# Mutating a minibinder against an Fe(3+)-transporting ATPase

The target is an Fe(3+)-transporting ATPase from Paenibacillaceae.

Target sequence: MGEIRVANVTKFYGGERRADVKALDCVSLRWQEGESLALMGGSGSGKSTLARLILGLERPDTGDIRLDGISLAGLRFRAWRPYRKVLQGVFQDASGTLNPRLSAYRNMEEALLNLTHMTRRERRREIDGLMERFHLDRDLLRVPVRELSGGQQRRLSLIRALSVRPRYLVLDEVLSGLDTVSADAVLATLADYRDSYGCSYLLITHDAYNAYRLADRCLLLEGGRLAAEATRLERMQAAVRT

Starting binder sequence: MSIKEKQLEKLFDRAQELISELFKPVFKKGSKNKKFRKEARELWADFWRLMQMNNIKLFKEFIKDLKKLLKK

The two are predicted to dock like this:
Amino acid sequence: MGEIRVANVTKFYGGERRADVKALDCVSLRWQEGESLALMGGSGSGKSTLARLILGLERPDTGDIRLDGISLAGLRFRAWRPYRKVLQGVFQDASGTLNPRLSAYRNMEEALLNLTHMTRRERRREIDGLMERFHLDRDLLRVPVRELSGGQQRRLSLIRALSVRPRYLVLDEVLSGLDTVSADAVLATLADYRDSYGCSYLLITHDAYNAYRLADRCLLLEGGRLAAEATRLERMQAAVRT
Amino acid sequence: MSIKEKQLEKLFDRAQELISELFKPVFKKGSKNKKFRKEARELWADFWRLMQMNNIKLFKEFIKDLKKLLKK
């Protein structure tokens, strides 16, 4: 059974002569395959910093991040290739994760072309199946992304990431700004996808209800440090009170 | 490893280093401008797409755009 392990990770963002900002301070966590985690915390807590480090967009200053025992922290560009399919991420700004000059279909196909050996027919089938699962009209695939609603673009970003059938998916505030009905629909689809294909989620969120709906465990990050771990029962009690 | 592959690895390392500069205190506190924040988010998205591509020209263009933003 696979895992992602963050071990004693520290990340600074330093000024040249003055103070370093310690965005993460000796953070350790275990994200086991088959398990979905919520990572909670206020603005500036280090949640997005941890997401970027796990996804290899930045490197930690100290500590290590391992996927199935293999260190990710020092990987060069080509060495990342086997892991790009396995470990995917979707960021809060769905418009920023899609190329606005390309059709929705071309945006979805990009990951499949770069990370899989699927034929054209297989790519079409995969994309169409996910469009149906996410309740999106296939006619949207011909439309330039810039003409789609923010909610449609967010669902397309999720479809693009899921199309390569990752083992791990980092979800950085992907539900932020959605109304309750829309958020519930996305959460239900993500849960159903996990049941069908076995993807493990790391949900970065400030919303206890969303954490309750999707995650098996909840971790609290405050001031760059892990402050608490909550069980499913504790998350349910928190969601009721908020 | 080919010469082009070595160049791509160097550009990736540089892109990772430069992208971290967006989170230095001088940029976080001074970046009240909605335009700067929008451009930073767009470059994050571009970097994410570059992680999935093997194209040295795209990395060169990305680094140029990031350096331009960091001078603001």

Every structure and binding effect described here is a computer prediction, not a measurement.

Mutant 1. Ile19→Val shortens a side chain in the binder's first helix that lightly brushes target Leu57 and Glu58. The mutant ranks lower than the starting sequence, which remains the working design. Valine grazes only Glu58, and binder Glu9 loses its salt bridge to target Arg76. Isoleucine's extra carbon may help seat the helix, even though its direct contact is light.

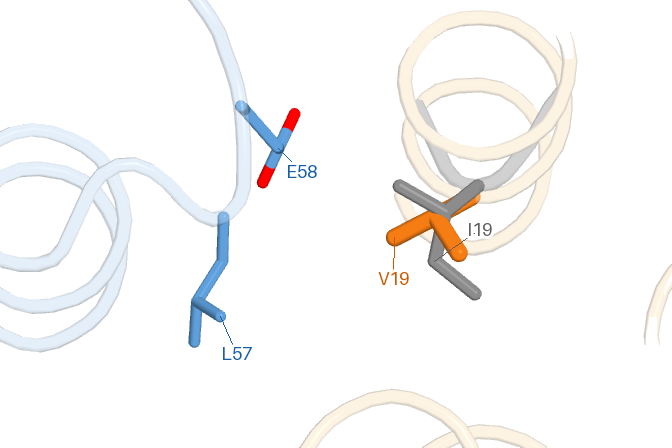
Ile19→Val beside target Leu57 and Glu58, with the old side chain gray, the new one orange and target residues blue. In every panel, a dashed line is a polar contact in that particular model; the discussion ignores those that don't recur across predictions.

Mutant 2. Glu9→Leu + Met53→Glu changes two separate sites. Binder Glu9 forms a salt bridge with target Arg76 and hydrogen bonds to the backbone of Phe77 and Arg78, while binder Met53, in a loop, rests against target Glu110. Predicted affinity falls sharply, and the binder cannot be placed reliably. Either mutation could be responsible: leucine cannot make glutamate's polar bonds, and Glu53 would bring a negative charge toward Glu110.

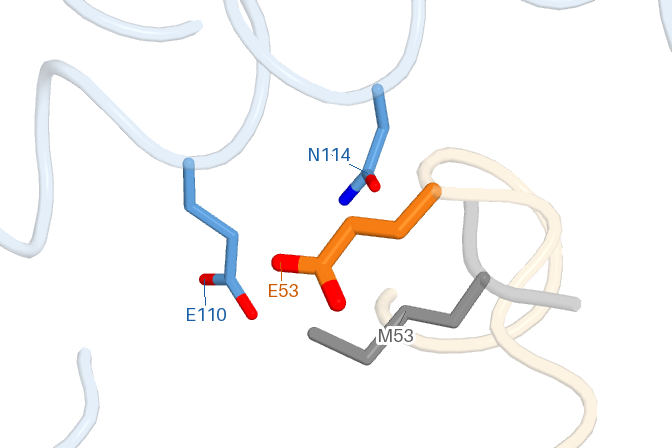
Met53→Glu near target Glu110 and Asn114, with the mutant overlaid on the working design's pose.

Mutant 3. Gln52→Ala trims a residue in the binder's second helix that lies against target Leu115. The result is a predicted loss. Alanine only skims target Arg84 and Leu115, which suggests that glutamine's length matters. A polar side chain can still cover a hydrophobic neighbor with its carbon stem.

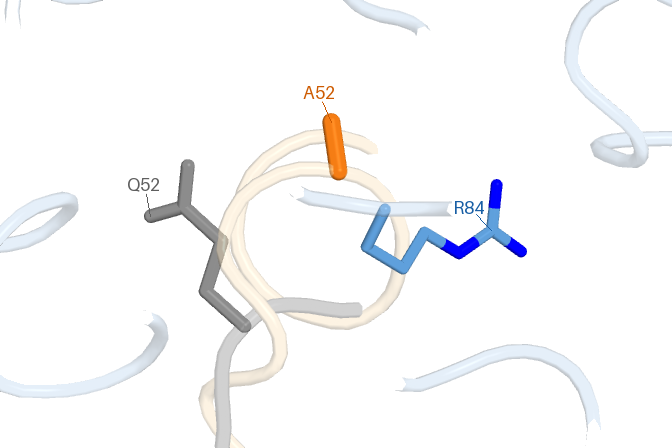
Gln52→Ala near target Arg84, with the earlier binder overlaid on the new pose.

Mutant 4. In Gln16→His + Met53→Thr, the binder's original glutamine hydrogen bonds to target Arg59 and the Gly56 backbone, and its methionine contacts target Glu110. This pair is predicted to bind more weakly. Histidine keeps the Gly56 bond but loses the one to Arg59, while threonine makes only glancing contacts, Glu110 among them. Both replacements may fit less well, but their effects cannot be separated.

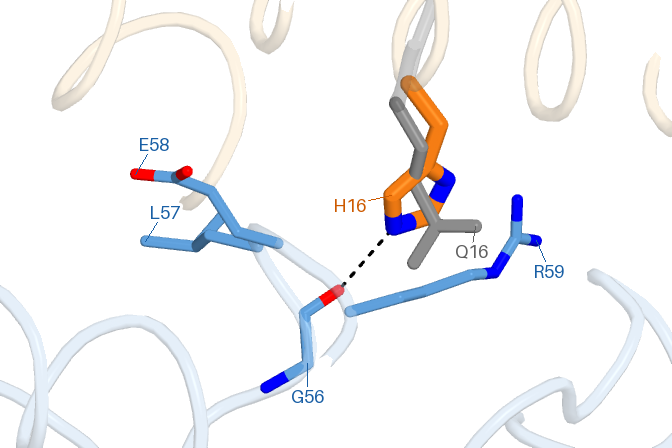
Gln16→His beside the target segment from Gly56 to Arg59.

Mutant 5. Glu5→Asp + Gln16→Arg + Phe23→Tyr alters the length of the first helix. Binder Glu5 pairs with target Arg78, Gln16 bonds to target Gly56 and Arg59, and Phe23 sits against target Tyr13, Arg52 and Glu58. Predicted affinity decreases. The shorter Asp5 loses the salt bridge, and Arg16 gives up glutamine's hydrogen bonds while placing a positive charge near Arg59. Tyr23 retains Tyr13 and Arg52, so the first two mutations are the likelier causes.

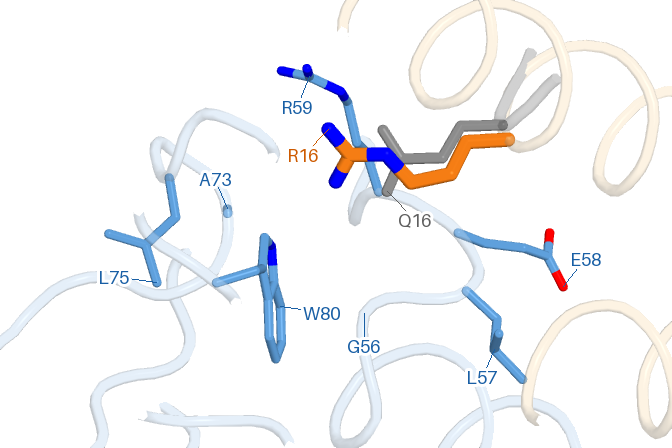
Gln16→Arg among target residues including Gly56, Leu57, Glu58 and Arg59.

Mutant 6. Phe47→His replaces a hydrophobic ring in the binder's second helix that leans on target Leu57. This mutation alone brings a large predicted loss, leaving no dependable model of the complex. Histidine is smaller and more polar, so it is probably a poor partner for leucine. It might also disturb the binder's own helical packing.

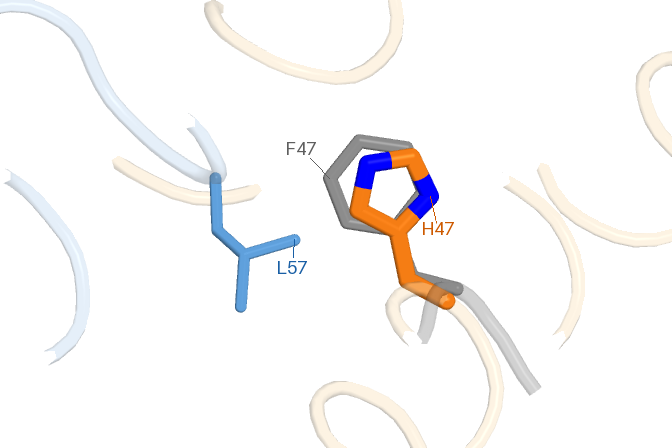
Phe47→His next to target Leu57.

Mutant 7. Glu9→Phe + Lys24→Tyr + Ala45→Val introduces three more hydrophobic side chains. Binder Glu9 engages target Arg76 through Arg78, Lys24 touches target Gly14, and Ala45 touches target Gly96. The mutant ranks lower, and the binder shifts position. On the target, Phe9 now meets Phe77 and Arg78, Tyr24 meets Tyr13 and Val21, and Val45 adds Thr97. This new packing apparently fails to make up for the lost polar bonds of binder Glu9 and Glu5.

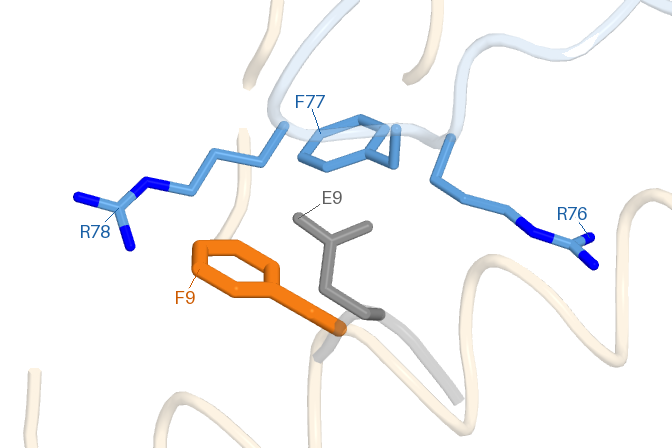
Glu9→Phe beside target Arg76, Phe77 and Arg78.

Mutant 8. Glu9→Ile + Asp13→Glu + Lys24→Glu again involves the binder glutamate that bonds to target Arg76 through Arg78. Binder Asp13 forms salt bridges with target Arg59 and Arg76, and Lys24 contacts target Gly14. Predicted affinity drops steeply, and no trustworthy binding geometry emerges. Losing Glu9 is a recurring suspect, although the longer acid at 13 or the reversed charge at 24 could contribute.

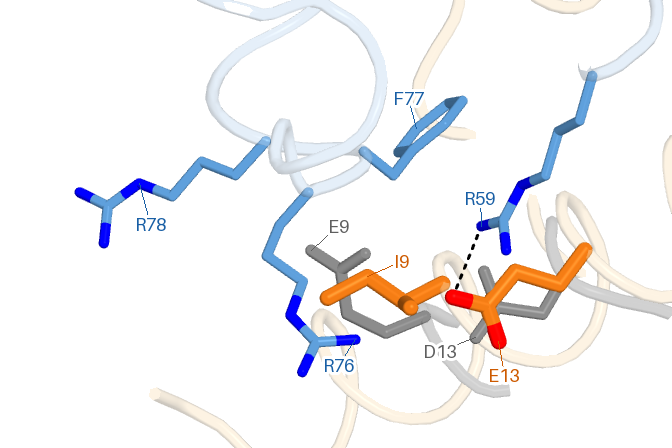
Glu9→Ile and Asp13→Glu near target Arg59, Arg76, Phe77 and Arg78.

Mutant 9. With Glu9→Trp + Phe23→Tyr + Lys24→Gln, the binder changes its contacts to target Arg76 through Arg78, to Tyr13, Arg52 and Glu58, and to Gly14, respectively. It is predicted to bind much more weakly. Trp9 lies against target Leu75, Arg76 and Trp80 without glutamate's backbone bonds. Gln24 keeps Gly14, but Tyr23 has no consistent partner. Binder Glu5 and Leu8 also lose interactions, so the bulky tryptophan may be displacing the helix.

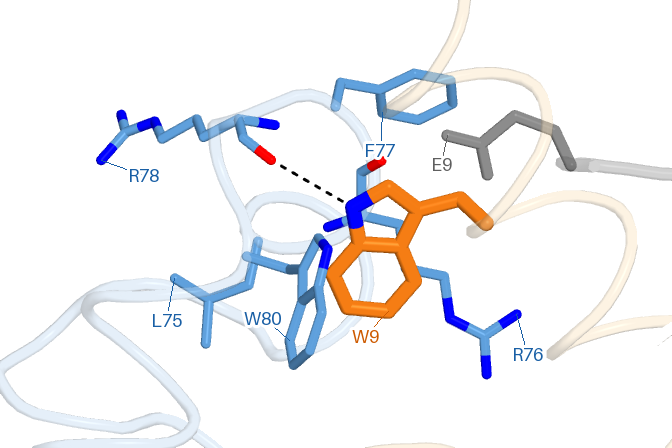
Glu9→Trp beside target Leu75, Arg76, Phe77, Arg78 and Trp80.

Mutant 10. Asp13→Glu + Phe23→Tyr + Trp48→His spans the first two helices. Binder Asp13 pairs with target Arg59 and Arg76, Phe23 contacts target Tyr13, Arg52 and Glu58, and Trp48 covers target Leu55, Leu57, Gln88, Gly89 and Phe91. Predicted affinity rises, and this becomes the working design. His48 stays against Gln88, Gly89 and Phe91 and adds a hydrogen bond to the Gly89 backbone. Glu13 merely brushes Arg59, while Tyr23 keeps Tyr13 and Arg52. Satisfying a backbone group on the target's strand is a plausible source of the gain, but His48 is not tested alone.

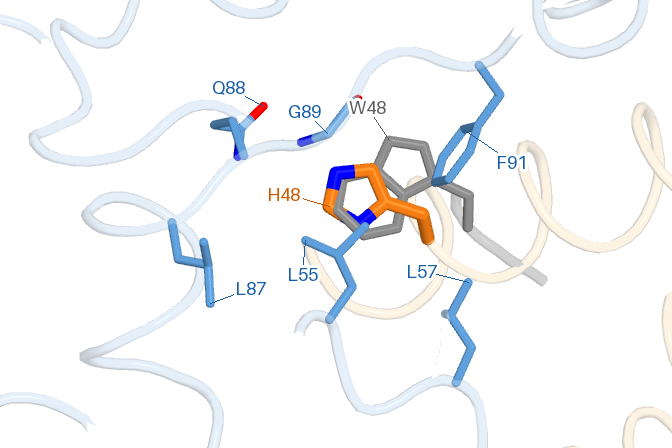
Trp48→His among target Leu55, Leu57, Leu87, Gln88, Gly89 and Phe91.

Mutant 11. Asn54→Glu changes a binder loop residue that only just reaches target Phe77 and Arg81. The mutant ranks higher, so Glu54 is carried forward. It forms salt bridges with target Arg78 and Arg81. The likely explanation is that a longer, negatively charged side chain suits this arginine-rich helix better than a short, neutral one.

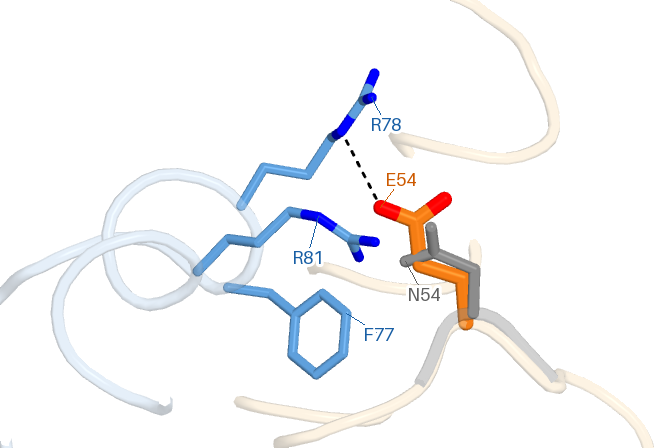
Asn54→Glu near target Phe77, Arg78 and Arg81.

Mutant 12. Glu42→Asn removes a charge from the binder's second helix, where the glutamate rests against target Gly96. Predicted affinity is essentially unchanged, and the working design keeps Glu42. Asparagine makes only faint contact with target Asp93 and Gly96, suggesting that the glutamate's charge and reach contribute little here.

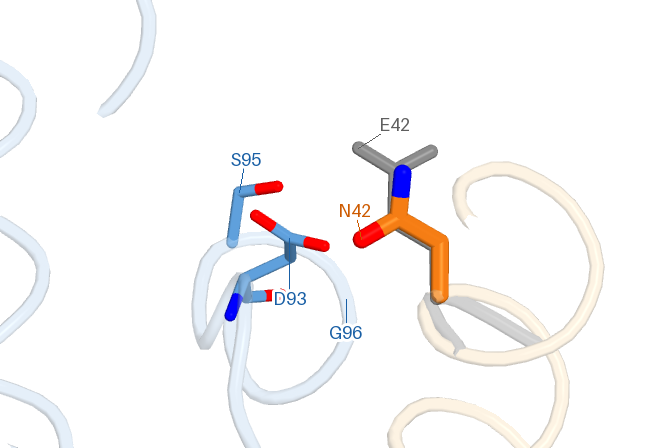
Glu42→Asn beside target Asp93, Ser95 and Gly96.

Mutant 13. Ser20→Glu + Phe47→Met replaces a binder serine that hydrogen bonds to target Lys11 and Glu58 and touches Tyr13, along with the ring that meets target Leu57. A large predicted loss follows, with the binder's placement left uncertain. Glu20 could crowd the site and repel Glu58, while methionine lacks phenylalanine's flat, rigid surface. The latter fits the sensitivity seen in mutant 6, though either mutation may be at fault.

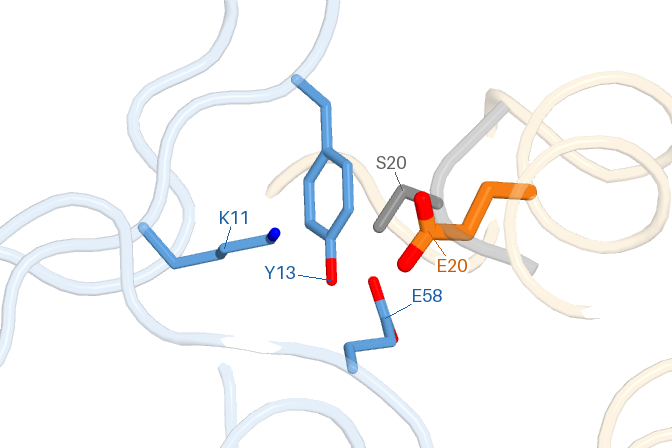
Ser20→Glu near target Lys11, Tyr13 and Glu58, with the mutant overlaid on the working design's pose.

Mutant 14. Phe36→Leu + Glu42→Lys combines a binder position that has no regular target partner with one that touches target Gly96. The mutant ranks far lower. Leu36 likewise stays clear of the target and Lys42 still meets Gly96, so the contacts do not explain the result. Phe36 may support the binder's own fold, or position 42 may tolerate a neutral residue better than a positive one.

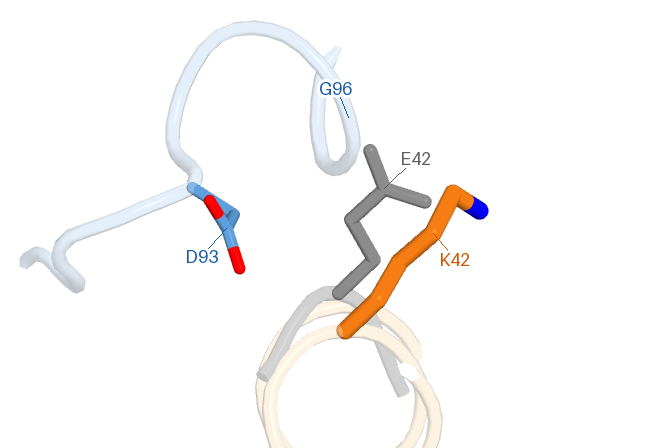
Glu42→Lys near target Asp93 and Gly96.

Mutant 15. Glu9→Ile is now tested alone. In this working design, binder Glu9 lies against target Arg76 and Phe77 and hydrogen bonds to the backbone of Phe77 and Arg78, without its earlier salt bridge. Predicted affinity decreases greatly, and isoleucine retains only contact with Arg76. Phe77 and Arg78 begin a target helix, where backbone NH groups typically need an acceptor. Glutamate probably caps that helix end, a job that none of the leucine, phenylalanine, tryptophan or isoleucine replacements can do.

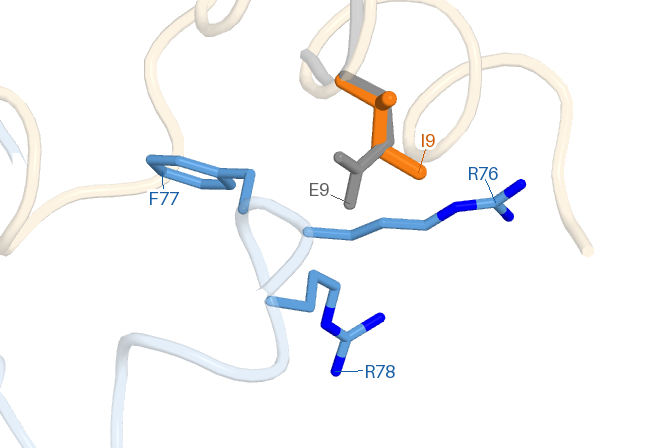
Glu9→Ile beside target Arg76, Phe77 and Arg78.

Mutant 16. Pro25→Ser + Trp44→Ala removes a binder proline that now has no consistent target contact and a tryptophan that rests on target Arg52. The pair gives a predicted gain, and both mutations join the working design. Ser25 has no lasting partner either, and Ala44 just grazes target Arg52 and Leu57. However, binder Tyr23 regains Arg52, and binder Phe27 settles against target Tyr13. Less bulk at 44 or a freer backbone at 25 may let these rings sit better.

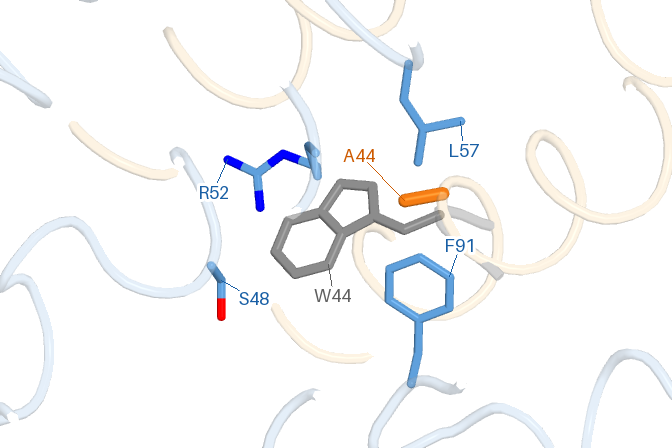
Trp44→Ala near target Ser48, Arg52, Leu57 and Phe91.

Mutant 17. Leu8→Phe + Phe12→Val + Ser20→Ala returns to the first helix. Binder Leu8 touches target Phe77, Phe12 nestles against target Arg76, Phe77 and Trp80, and Ser20 bonds to target Lys11 and Glu58. This combination is predicted to bind more weakly. Phe8 keeps Phe77, but Val12 loses steady contact and Ala20 has no hydroxyl for hydrogen bonding. Binder Glu9 also loses its bond to the Phe77 backbone. The two smaller side chains are the likely causes, though neither is isolated.

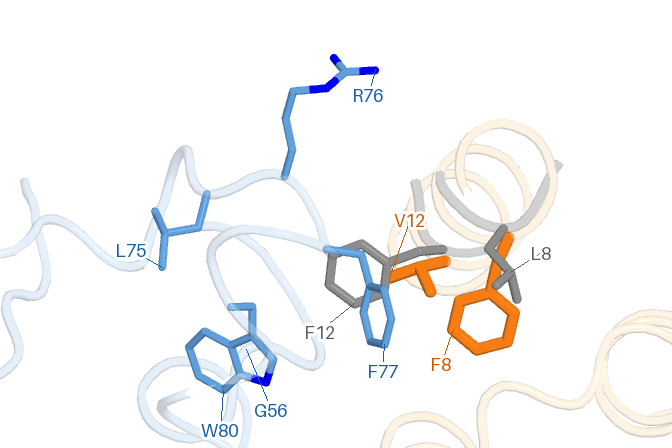
Phe12→Val and Leu8→Phe near target Gly56, Leu75, Arg76, Phe77 and Trp80.

Mutant 18. Tyr23→Phe takes the hydroxyl off the binder ring that contacts target Tyr13 and Arg52. The mutant ranks about level with the working design, which keeps Tyr23. Phenylalanine has the same partners, so the hydroxyl appears dispensable. This also hints that the gain in mutant 10 comes from its other mutations, although the surrounding sequence has since changed.

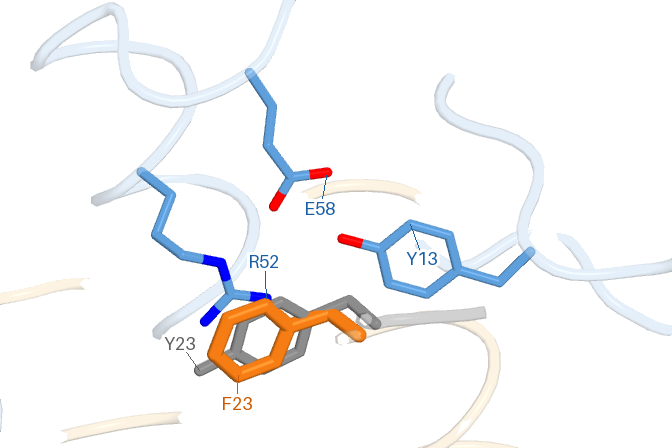
Tyr23→Phe beside target Tyr13, Arg52 and Glu58.

The best design overall is mutant 16, which carries Asp13→Glu + Phe23→Tyr + Pro25→Ser + Trp44→Ala + Trp48→His + Asn54→Glu. It ranks far higher than the starting binder, and its interface is predicted with confidence.

Final binder sequence: MSIKEKQLEKLFERAQELISELYKSVFKKGSKNKKFRKEARELAADFHRLMQMENIKLFKEFIKDLKKLLKK

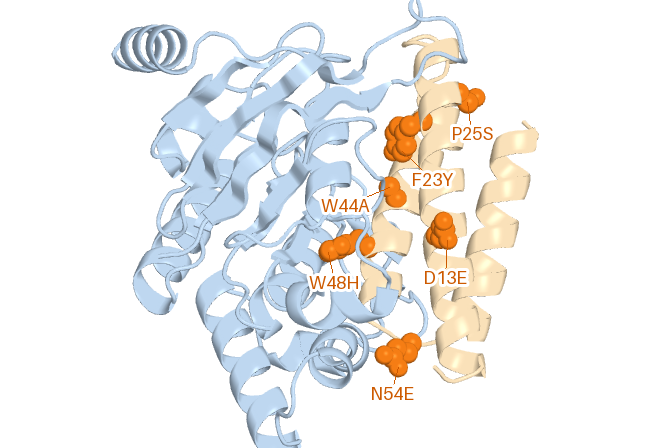
The final complex, with the target pale blue, the binder pale orange and side chains that differ from the start shown as orange spheres.

The predictions favor a binder that meets the target's arginine-rich helix with acids and hydrophobic side chains together. Binder Glu9 accepts hydrogen bonds from the backbone of target Phe77 and Arg78, Glu5 pairs with target Arg78, and Glu54 pairs with target Arg81. Beside them, binder Leu8, Phe12 and Phe59 gather around target Phe77, while Phe12 and Met51 contact target Trp80.

Elsewhere, the favored binder has Phe47 against target Leu57, Ile19 beside target Glu58 and Gln52 reaching target Leu115. Neutral polar side chains supply hydrogen bonds: Gln16 to target Gly56 and Arg59, Ser20 to target Lys11 and Glu58, and His48 to the target Gly89 backbone. Position 23 takes either phenylalanine or tyrosine against target Tyr13 and Arg52. Binder Arg41 and Arg49 form salt bridges with target Asp93 and Glu110, although neither is tested by mutation. The large tryptophans at 44 and 48 appear unnecessary.

The predictions argue most clearly against a hydrophobic residue at binder position 9, histidine at 47, and shorter side chains at 19 and 52. With less certainty, because the mutations come in combinations, they also disfavor shrinking Phe12, replacing Ser20, changing Phe36 together with Glu42, and placing like charges near target Arg59, Glu58 or Glu110.